Designing an antibody against a DUF1844 domain-containing protein

The target is a DUF1844 domain-containing protein: MKDEKKPSETPETEKGEKPQGEKVREPVKVRELLLLTLANLEGKAWAYLGAITHVETGEMKKDLKEAKLAIDAYAALYELIKNEIGDEEKKHLELVLSNLRLNFVKEKE

The starting antibody Fv, numbered sequentially along each chain: VH: QVQLVQSGAEVKKPGSSVKVSCKASGYKDKVYAMSWVRQAPGQGLEWIGGINTYNDNTNYNAKFQGRVTITVDKSTTTAYMELSSLRSEDTAVYFCARGPPGPLGGSLDVWGQGTTVTVSS VL: DIQMTQSPSSLSASVGDRVTITCKASQSILLYLAWYQQKPGKAPKFLIYAANNLQSGVPDRFSGSGSGTDFTLTISSLQPEDFATYFCQQSLLNKFTFGQGTKLEIK

Modelled complex:
């Protein structure tokens, strides 16, 4: 937001402050933090399934134990938020989980 | 380093079909998403459809359903988009674009150079 | 289908200005939003994924914010090479929709 107090000529008290047009932002809600965590767990799950490279190294590394941990964590966190999101959001996250589980079974066999 | 190289420009008559290819080089991922996006002259970007190889599903924009087929030949790492029953309104630059699966794969991080398709009588 | 509406459709700004472009989704798309830059005659260039994550190699004067339905792209100090059209794109359920684009003209 770029609203500014404009027409004040006498800066009193604090050497004024005014940064920059910045205003107080609301804190991040836990729901949004959990959604970001779900996205990160999905990415790690795909990488440890051997489906994509790892973002931090750019290399392939399959590890089904790590994949399973990421998938199980995803499922647990999804259960915590599923009733706090809309139907299409829920459908998307459930599709992700289903696809991860299917591919885990494929890679294990 | 992944690069997407598309087939050359096409000039087509109304009612015909076009098949554009998109070859990935430097590709290491076993699972990927590939989308096709077009841009008519002076217009914005329009998603045509895509394919996700981790579940082999295709998704199409309803506007193109019934006229478009997207496929991938995994042995040559080449994607194809075929658009049939061409009309003059299908004149556009057609891009292929790739992204990884999942929420990170919802972004299209590598784009082909584009293929100009001109439909004229 | 999820409609993405960008504002403004075009704008003019001077080098050094702070520029803000908004993108609104017709329903929540969580954080599944990307931003692209396109110069005339070129393929789009990927800038930002997952609403606020800057792609490697993109200058840090670019930033993104938002979640749910309201998203913003900011260029903190406009440079001559930033003249381009900018697009947002959603990917919920792997069905993509682009905003109509915002043409940024320098001058």
């Amino acid at each position: 937001m770029k609203d500014e107090k404009k027409p004040s000529e006498t800066p009193e008290t604090e050497k004024g402050e005014k940064p920059q047009g910045e205003k107080v932002r609301e804190p991040v809600k836990v729901r949004e933090l959990l959604l970001l965590t779900l996205a990160n767990l999905e990415g790690k799950a795909w990488a440890y399934l051997g489906a994509i490279t790892h973002v931090e190294t750019g290399e392939m590394k399959k590890d089904l134990k790590e994949a399973k941990l990421a998938i199980d964590a995803y499922a647990a966190l999804y259960e915590l938020i599923k009733n706090e999101i809309g139907d299409e959001e829920k459908k998307h996250l459930e599709l992700v989980l289903s696809n991860l589980r299917l591919n885990f079974v494929k890679e294990k066999e | 380093q992944v690069q997407l190289v598309q087939s050359g420009a096409e000039v087509k008559k109304p009612g015909s079909s076009v098949k554009v290819s998109c070859k990935a080089s430097g590709y290491k991922d076993k699972v990927y998403a590939m989308s096709w996006v077009r841009q008519a002259p002076g217009q914005g970007l329009e998603w045509i459809g895509g394919i996700n190889t981790y579940n082999d599903n295709t998704n199409y924009n309803a506007k193109f359903q019934g006229r478009v087929t997207i496929t991938v030949d995994k042995s040559t790492t080449t994607a194809y988009m075929e658009l049939s029953s061409l009309r003059s309104e299908d004149t556009a630059v057609y891009f292929c674009a790739r992204g990884p699966p999942g929420p990170l794969g919802g972004s299209l991080d590598v784009w082909g150079q584009g293929t100009t398709v001109t439909v004229s009588s | 289908d999820i409609q993405m509406t960008q504002s403004p459709s075009s704008l003019s700004a001077s080098v050094g200005d702070r520029v803000t472009i908004t993108c609104k989704a017709s329903q929540s798309i969580l954080l599944y939003l990307a931003w692209y830059q396109q110069k005339p005659g070129k393929a789009p260039k990927f800038l930002i994924y997952a609403a606020n994550n800057l792609q490697s190699g993109v200058p840090d004067r670019f930033s993104g914010s938002g979640s749910g339905t309201d998203f913003t792209l900011t260029i903190s100090s406009l440079q001559p090479e930033d003249f381009a059209t900018y697009f947002c794109q959603q990917s919920l359920l792997n069905k993509f929709t682009f905003g109509q684009g915002t043409k940024l003209e320098i001058k």

Every structure and effect described here comes from a computer prediction of the complex rather than from measurement.

1. What do heavy-chain D29F and N57K do together? Asp29 lies against target Ile52 and hydrogen-bonds to the backbone of target Thr53, while Asn57 has no consistent partner. Prediction: the variant is less likely to bind, by the model, so the starting design remains the reference. No reliable binding arrangement emerges, and the two effects cannot be separated.

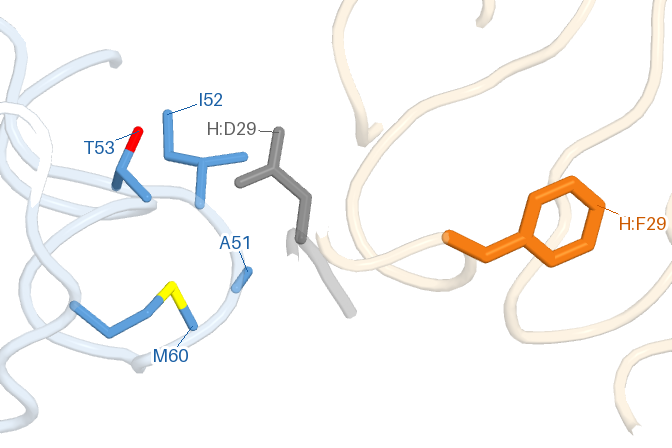
Heavy-chain D29F overlaid on the reference pose, with the old side chain gray, the new one orange, and target Ala51, Ile52, Thr53 and Met60 blue. Each close-up shows one of several predicted models, with close polar atoms joined by dashes; some don't hold up in repeat predictions, and the text doesn't count them.

2. How does heavy-chain D29Y fare alongside light-chain L93I? Asp29 touches target Ile52 and Thr53, and light-chain Leu93 rests on target Lys91 and His92. Prediction: the pair is computed to be unfavorable and is dropped. The model cannot place this antibody with confidence, which leaves no contacts to interpret.

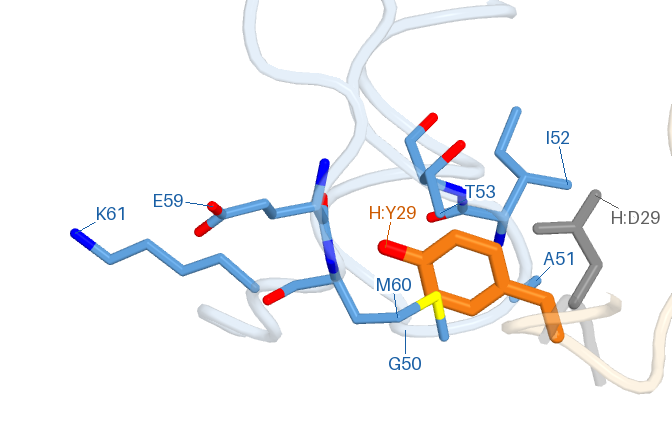
Heavy-chain D29Y overlaid on the reference pose, near target Ala51, Ile52 and Thr53.

3. What follows from heavy-chain P103S, which replaces a CDR-H3 proline lying against target Ala39? Prediction: binding is predicted to strengthen greatly, and this variant becomes the reference. Ser103 hydrogen-bonds to target Glu42 and His92, and its backbone also bonds to Glu42. The antibody shifts, and heavy-chain Lys28 gains a salt bridge with target Glu59. Proline has no backbone NH to donate, so supplying one plausibly explains part of the gain.

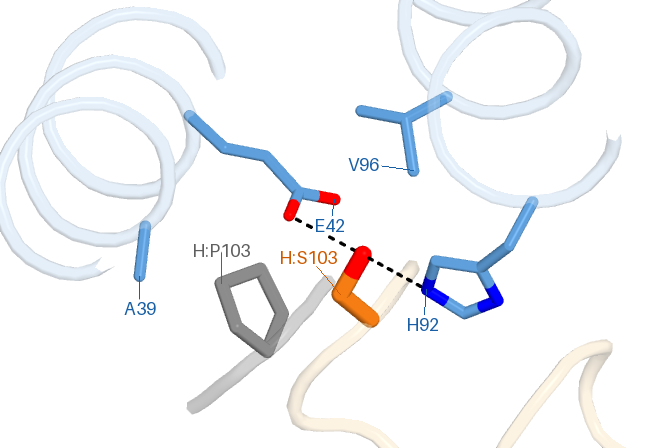
Heavy-chain P103S among target Ala39, Glu42, His92 and Val96.

4. What happens with heavy-chain Y54F and light-chain L31F? Tyr54, in CDR-H2, lies on target Trp46 and hydrogen-bonds to target Asn99 and, through its backbone, Lys106. Leu31, in CDR-L1, meets target Leu35 and Leu36. Prediction: the mutations are predicted to destabilize the complex, and the reference stands. Phe54 keeps the packing without the hydrogen bonds, while Phe31 additionally reaches target Glu32. Either the lost bonds or the added bulk could be responsible.

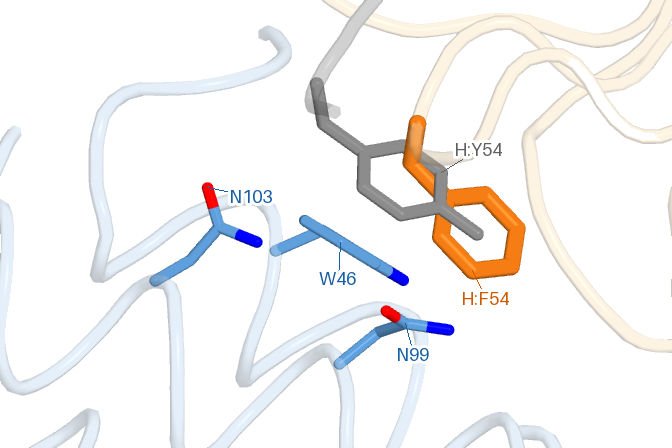
Heavy-chain Y54F beside target Trp46, Asn99 and Asn103.

5. What does heavy-chain D29F do alone? This CDR-H1 aspartate now bonds to both the backbone and side chain of target Thr53 while touching target Ile52. Prediction: by the model, the variant is far less likely to bind, and it is discarded. No dependable pose is found. A phenyl ring cannot replace the aspartate's hydrogen bonds, which may anchor this loop.

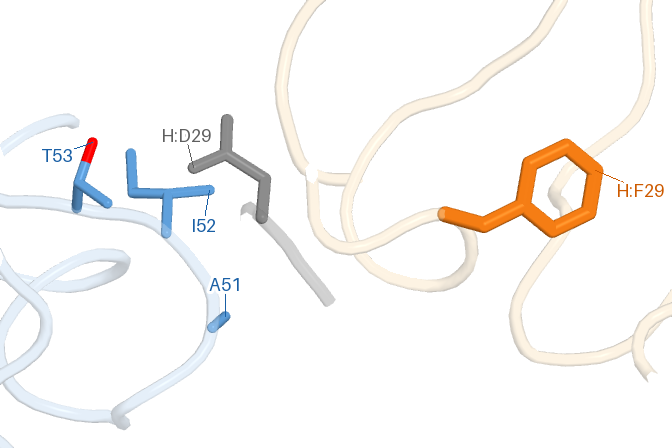
Heavy-chain D29F overlaid on the reference pose, beside target Ala51, Ile52 and Thr53.

6. How does the complex respond to light-chain L92Y, at a CDR-L3 leucine that contacts target Glu88 and His92? Prediction: the mutation is predicted to weaken binding, so leucine stays. Tyr92 lies against target Glu89 instead, and neighboring light-chain Leu93 loses its contact with target Lys91 and its backbone bond to His92. The larger ring seems to pull the loop out of position.

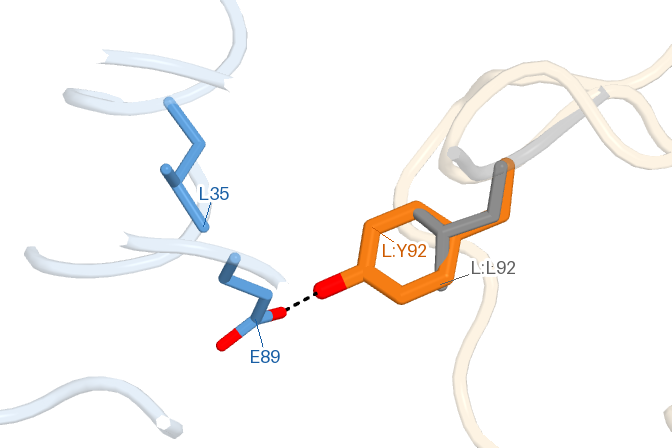
Light-chain L92Y near target Leu35 and Glu89, with the old binder overlaid on the new pose.

7. What comes of light-chain N53R, at a CDR-L2 asparagine with no lasting target contact? Prediction: the change is computed to be favorable and enters the reference. Arg53 only grazes target Leu36 and Asn40. As the pose adjusts, light-chain Tyr32 reaches target Leu93, and heavy-chain Tyr54 loses its bond to target Asn99. Arginine's longer reach may help, though such faint contacts do not clearly explain the result.

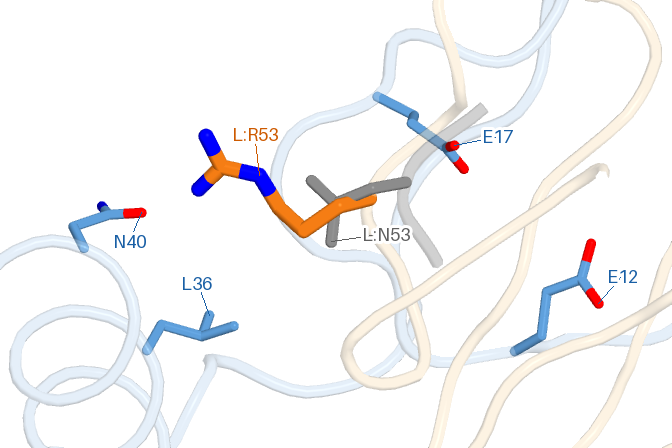
Light-chain N53R with target Glu12, Glu17, Leu36 and Asn40.

8. What about light-chain L31F by itself, where leucine sits against target Leu35 and Leu36? Prediction: the complex is predicted to be strongly destabilized, and the mutation is not kept. Phe31 touches the same leucines, but the antibody moves. Light-chain Leu30 and Tyr32 leave target Leu93, and light-chain Ser67 leaves target Glu32. The rigid ring probably fits this hydrophobic patch only at its neighbors' expense.

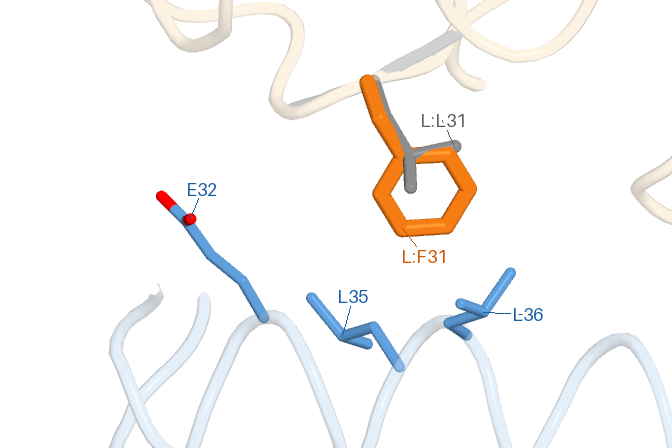
Light-chain L31F against target Glu32, Leu35 and Leu36, with the old binder overlaid on the new pose.

9. What is the effect of light-chain S28F, at a CDR-L1 serine that hydrogen-bonds to target Glu89? Prediction: it is computed to be highly unfavorable, leaving the reference unchanged. Phe28 leans on Glu89 without bonding to it, and light-chain Ser67 slips away from target Glu32. The glutamate's charged group likely prefers a polar partner to a nonpolar ring.

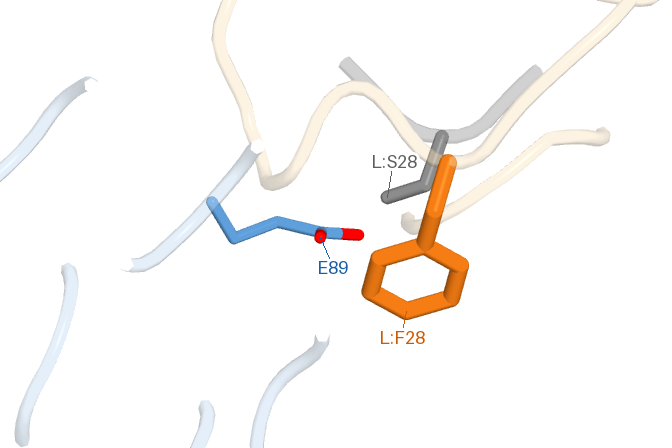
Light-chain S28F next to target Glu89.

10. How do light-chain S28G and L92Y behave together? Ser28 bonds to target Glu89, and Leu92 rests on target His92. Prediction: the model makes this variant less likely to bind, and it is set aside. The antibody adopts a different pose, with Gly28 making no persistent contact and Tyr92 lying on Glu89. L92Y is unfavorable alone in variant 6, so glycine's own contribution is uncertain.

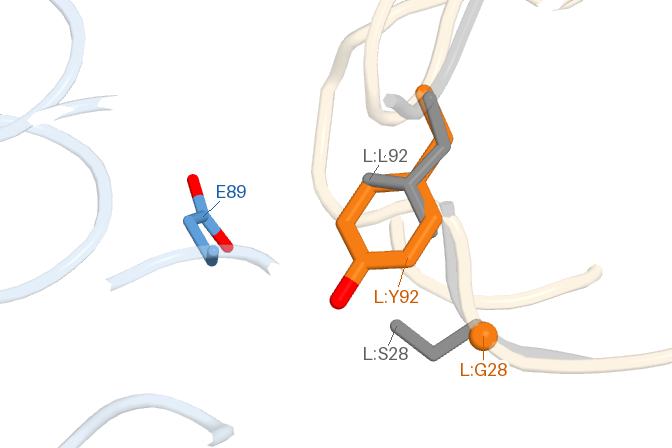
Light-chain S28G and L92Y around target Glu89, with the old binder overlaid on the new pose.

11. What results from heavy-chain S103L with light-chain L93Q? Ser103 bonds to target Glu42 and touches target His92, while light-chain Leu93 contacts target Glu88, Lys91 and His92. Prediction: weaker binding is predicted, and neither mutation is retained. Leu103 keeps the backbone bond to Glu42 and nestles against target Leu38, Ala39 and Val96. Gln93 hydrogen-bonds to Glu88 but leaves Lys91. The accompanying shift costs CDR-H1 hydrogen bonds to target Gly58 and Thr53, which may outweigh the new contacts. Either mutation could be the cause.

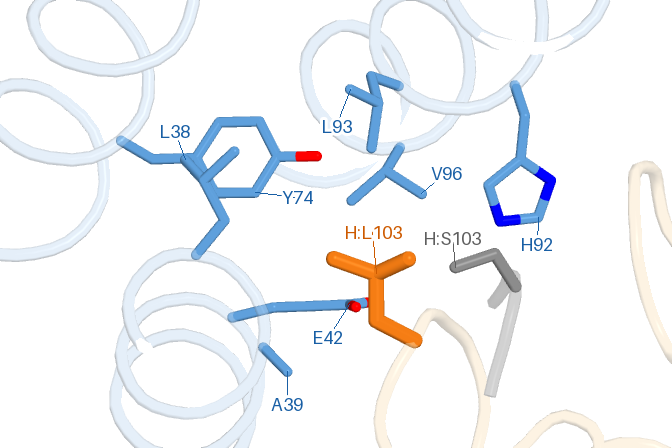
Heavy-chain S103L among target Leu38, Ala39, Glu42, His92 and Val96, with the old binder overlaid on the new pose.

12. How does heavy-chain D29F play out now that the reference carries light-chain Arg53? Asp29 still touches target Ile52 and bonds to target Thr53. Prediction: the mutation is predicted to weaken binding sharply and is rejected. As in variant 5, the model settles on no trustworthy arrangement, suggesting that the light-chain gain cannot make up for losing the aspartate.

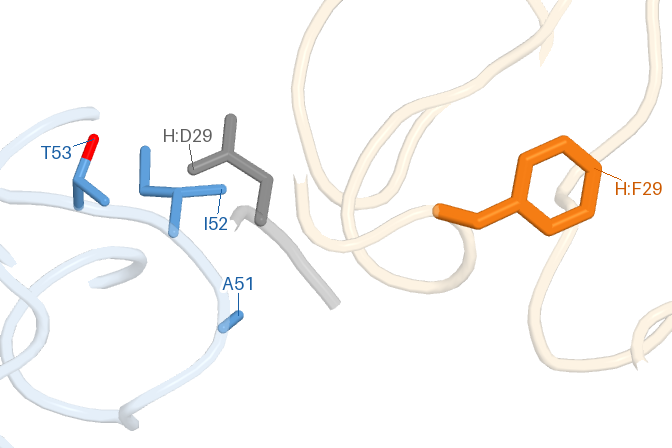
Heavy-chain D29F overlaid on the reference pose, near target Ala51, Ile52 and Thr53.

13. What do heavy-chain V31Y and light-chain I29V bring? Val31, in CDR-H1, touches target Ala51 and shares a backbone hydrogen bond with it, whereas Ile29 has no regular target partner. Prediction: the pair is predicted to stabilize the complex, and both are carried forward. Tyr31 preserves the Ala51 contacts, and Val29 still has no partner. Heavy-chain Lys30 trades target Met60 for a salt bridge with target Glu107, and heavy-chain Tyr54 bonds to target Asn99 and Lys106. The benefit may come indirectly from this repositioning, and neither mutation can be credited alone.

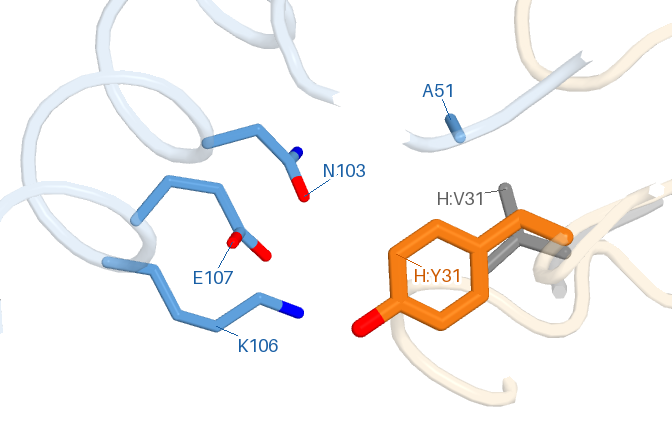
Heavy-chain V31Y with target Ala51, Asn103, Lys106 and Glu107.

14. Where do light-chain S28R and R53Y lead? Ser28 hydrogen-bonds to target Glu89, and Arg53 now bonds to target Asn40. Prediction: computed binding is essentially unchanged, so the reference holds. Arg28 forms a salt bridge with Glu89 but comes near the like charge of target Arg31. Tyr53 keeps the Asn40 bond and lies on target Leu36. Attraction and repulsion may cancel, or the two mutations may offset each other.

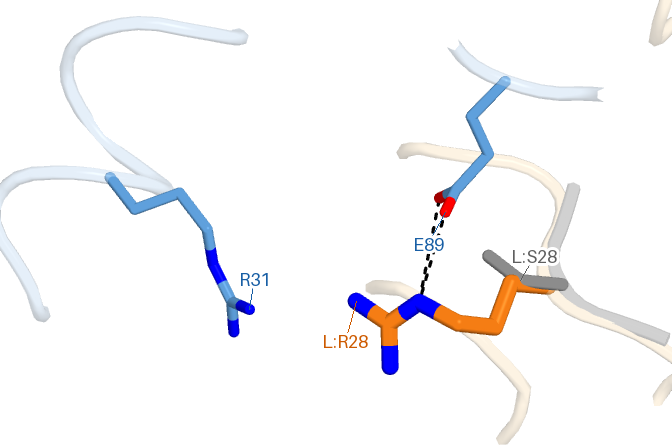
Light-chain S28R near target Arg31 and Glu89.

15. What does heavy-chain N55F do at a CDR-H2 asparagine that makes no consistent target contact? Prediction: the variant is much less likely to bind, by the model, and Asn55 stays. Phe55 reaches target Leu95 and Asn99, but adjacent heavy-chain Tyr54 loses its bonds to target Asn99 and Lys106, and heavy-chain Lys28 loses its bond to target Gly58. The new packing appears to displace more valuable interactions.

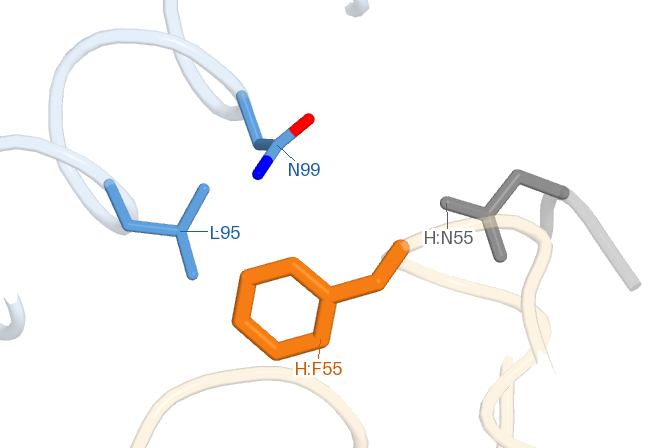
Heavy-chain N55F beside target Leu95 and Asn99, with the old binder overlaid on the new pose.

16. What if heavy-chain Y31V and light-chain R53N restore the starting residues? Tyr31 contacts target Ala51, and Arg53 bonds to target Asn40. Prediction: the reversal is computed to be very unfavorable and is not adopted. Val31 still holds Ala51, but Asn53 loses touch with the target, and heavy-chain Lys30 gives up its salt bridge with target Glu107. This fits variants 7 and 13, although each position's share is unknown.

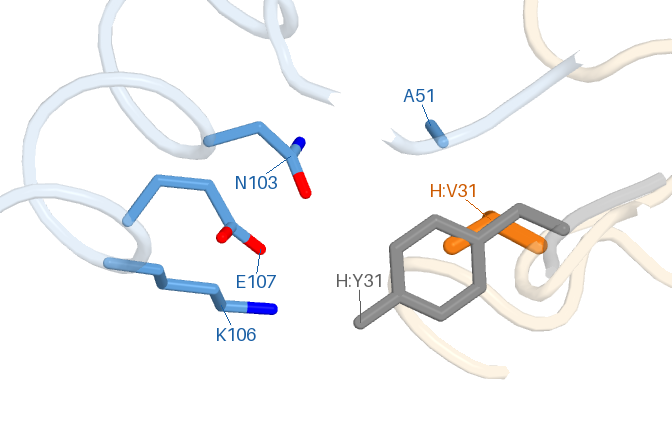
Heavy-chain Y31V with target Ala51, Asn103, Lys106 and Glu107.

17. How does heavy-chain D29M fare, putting a flexible side chain where aspartate meets target Ile52 and Thr53? Prediction: it is predicted to destabilize the complex severely, so Asp29 remains. Met29 finds no lasting contact, and heavy-chain Lys28 detaches from target Thr53, Gly58 and Glu59. Since methionine fares poorly as the aromatic residues do, the aspartate's short, polar side chain probably matters in itself.

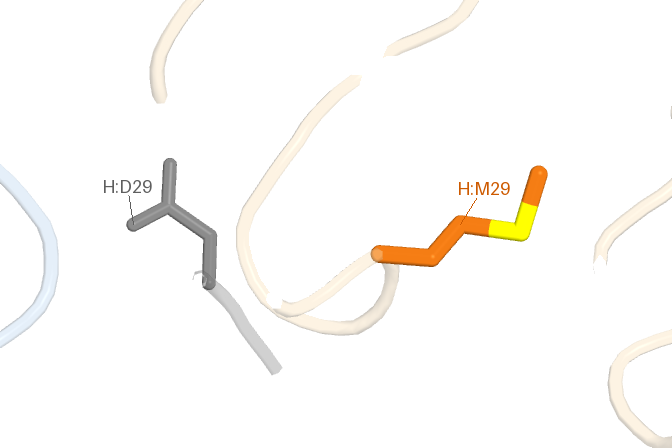
Heavy-chain D29M, with the old binder overlaid on the new pose and no target residue near enough to draw.

18. What happens with heavy-chain Y54W and S103M? Tyr54 lies on target Trp46, Asn99 and Asn103 and bonds to Asn99 and Lys106, while Ser103 bonds to target Glu42. Prediction: together they are predicted to strengthen binding, and the variant becomes the reference. Both positions keep their backbone hydrogen bonds and lose those of their side chains. Trp54 extends to target Leu102, and Met103 settles against target His92, Leu95 and Val96. Broader hydrophobic contact along this helix is a likely reason, though neither mutation is tested alone.

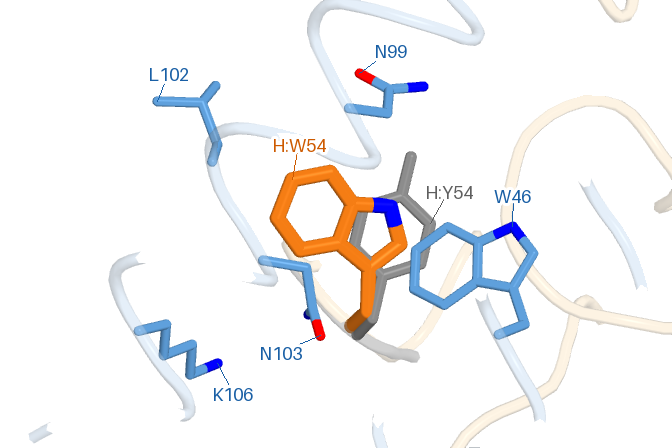
Heavy-chain Y54W among target Trp46, Asn99, Leu102, Asn103 and Lys106.

Variant 18 is the best design overall and, by the model, far more likely to bind than the start. Relative to the starting design, it carries heavy-chain V31Y, Y54W and P103M and light-chain I29V and N53R.

Its sequence: VH: QVQLVQSGAEVKKPGSSVKVSCKASGYKDKYYAMSWVRQAPGQGLEWIGGINTWNDNTNYNAKFQGRVTITVDKSTTTAYMELSSLRSEDTAVYFCARGPPGMLGGSLDVWGQGTTVTVSS VL: DIQMTQSPSSLSASVGDRVTITCKASQSVLLYLAWYQQKPGKAPKFLIYAANRLQSGVPDRFSGSGSGTDFTLTISSLQPEDFATYFCQQSLLNKFTFGQGTKLEIK

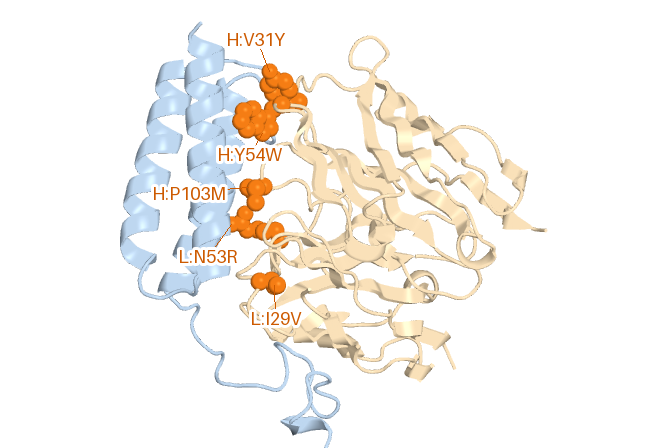
The whole final complex, with the target pale blue, the binder pale orange, and side chains that differ from the start as orange spheres.

Against this target, the predictions favor polar anchors combined with well-fitted hydrophobic packing. In the heavy chain, they favor aspartate at position 29 to hold the target loop at Ile52 and Thr53, flanked by lysines that pair with target Glu59 and Glu107. Heavy-chain position 103 appears to need a backbone free to hydrogen-bond to target Glu42, which argues against proline. Methionine there, together with tryptophan at heavy-chain position 54, covers target Trp46 and the helix from His92 to Asn103. Heavy-chain Tyr31, beside target Ala51, is also favored, though only on evidence from paired mutations.

In the light chain, the predictions favor leucine at position 31 against target Leu35 and Leu36, and leucine at position 92 against target His92, which light-chain Tyr32 and Leu93 also contact. They prefer a polar residue at light-chain position 28 for target Glu89, and a side chain at light-chain position 53 long enough to hydrogen-bond to target Asn40.

The changes to avoid are large, uncharged replacements for heavy-chain Asp29, phenylalanine at heavy-chain position 55 or light-chain positions 28 and 31, and tyrosine at light-chain position 92. At those last four sites, the ring touches the target but costs other residues their contacts, and predicted binding falls.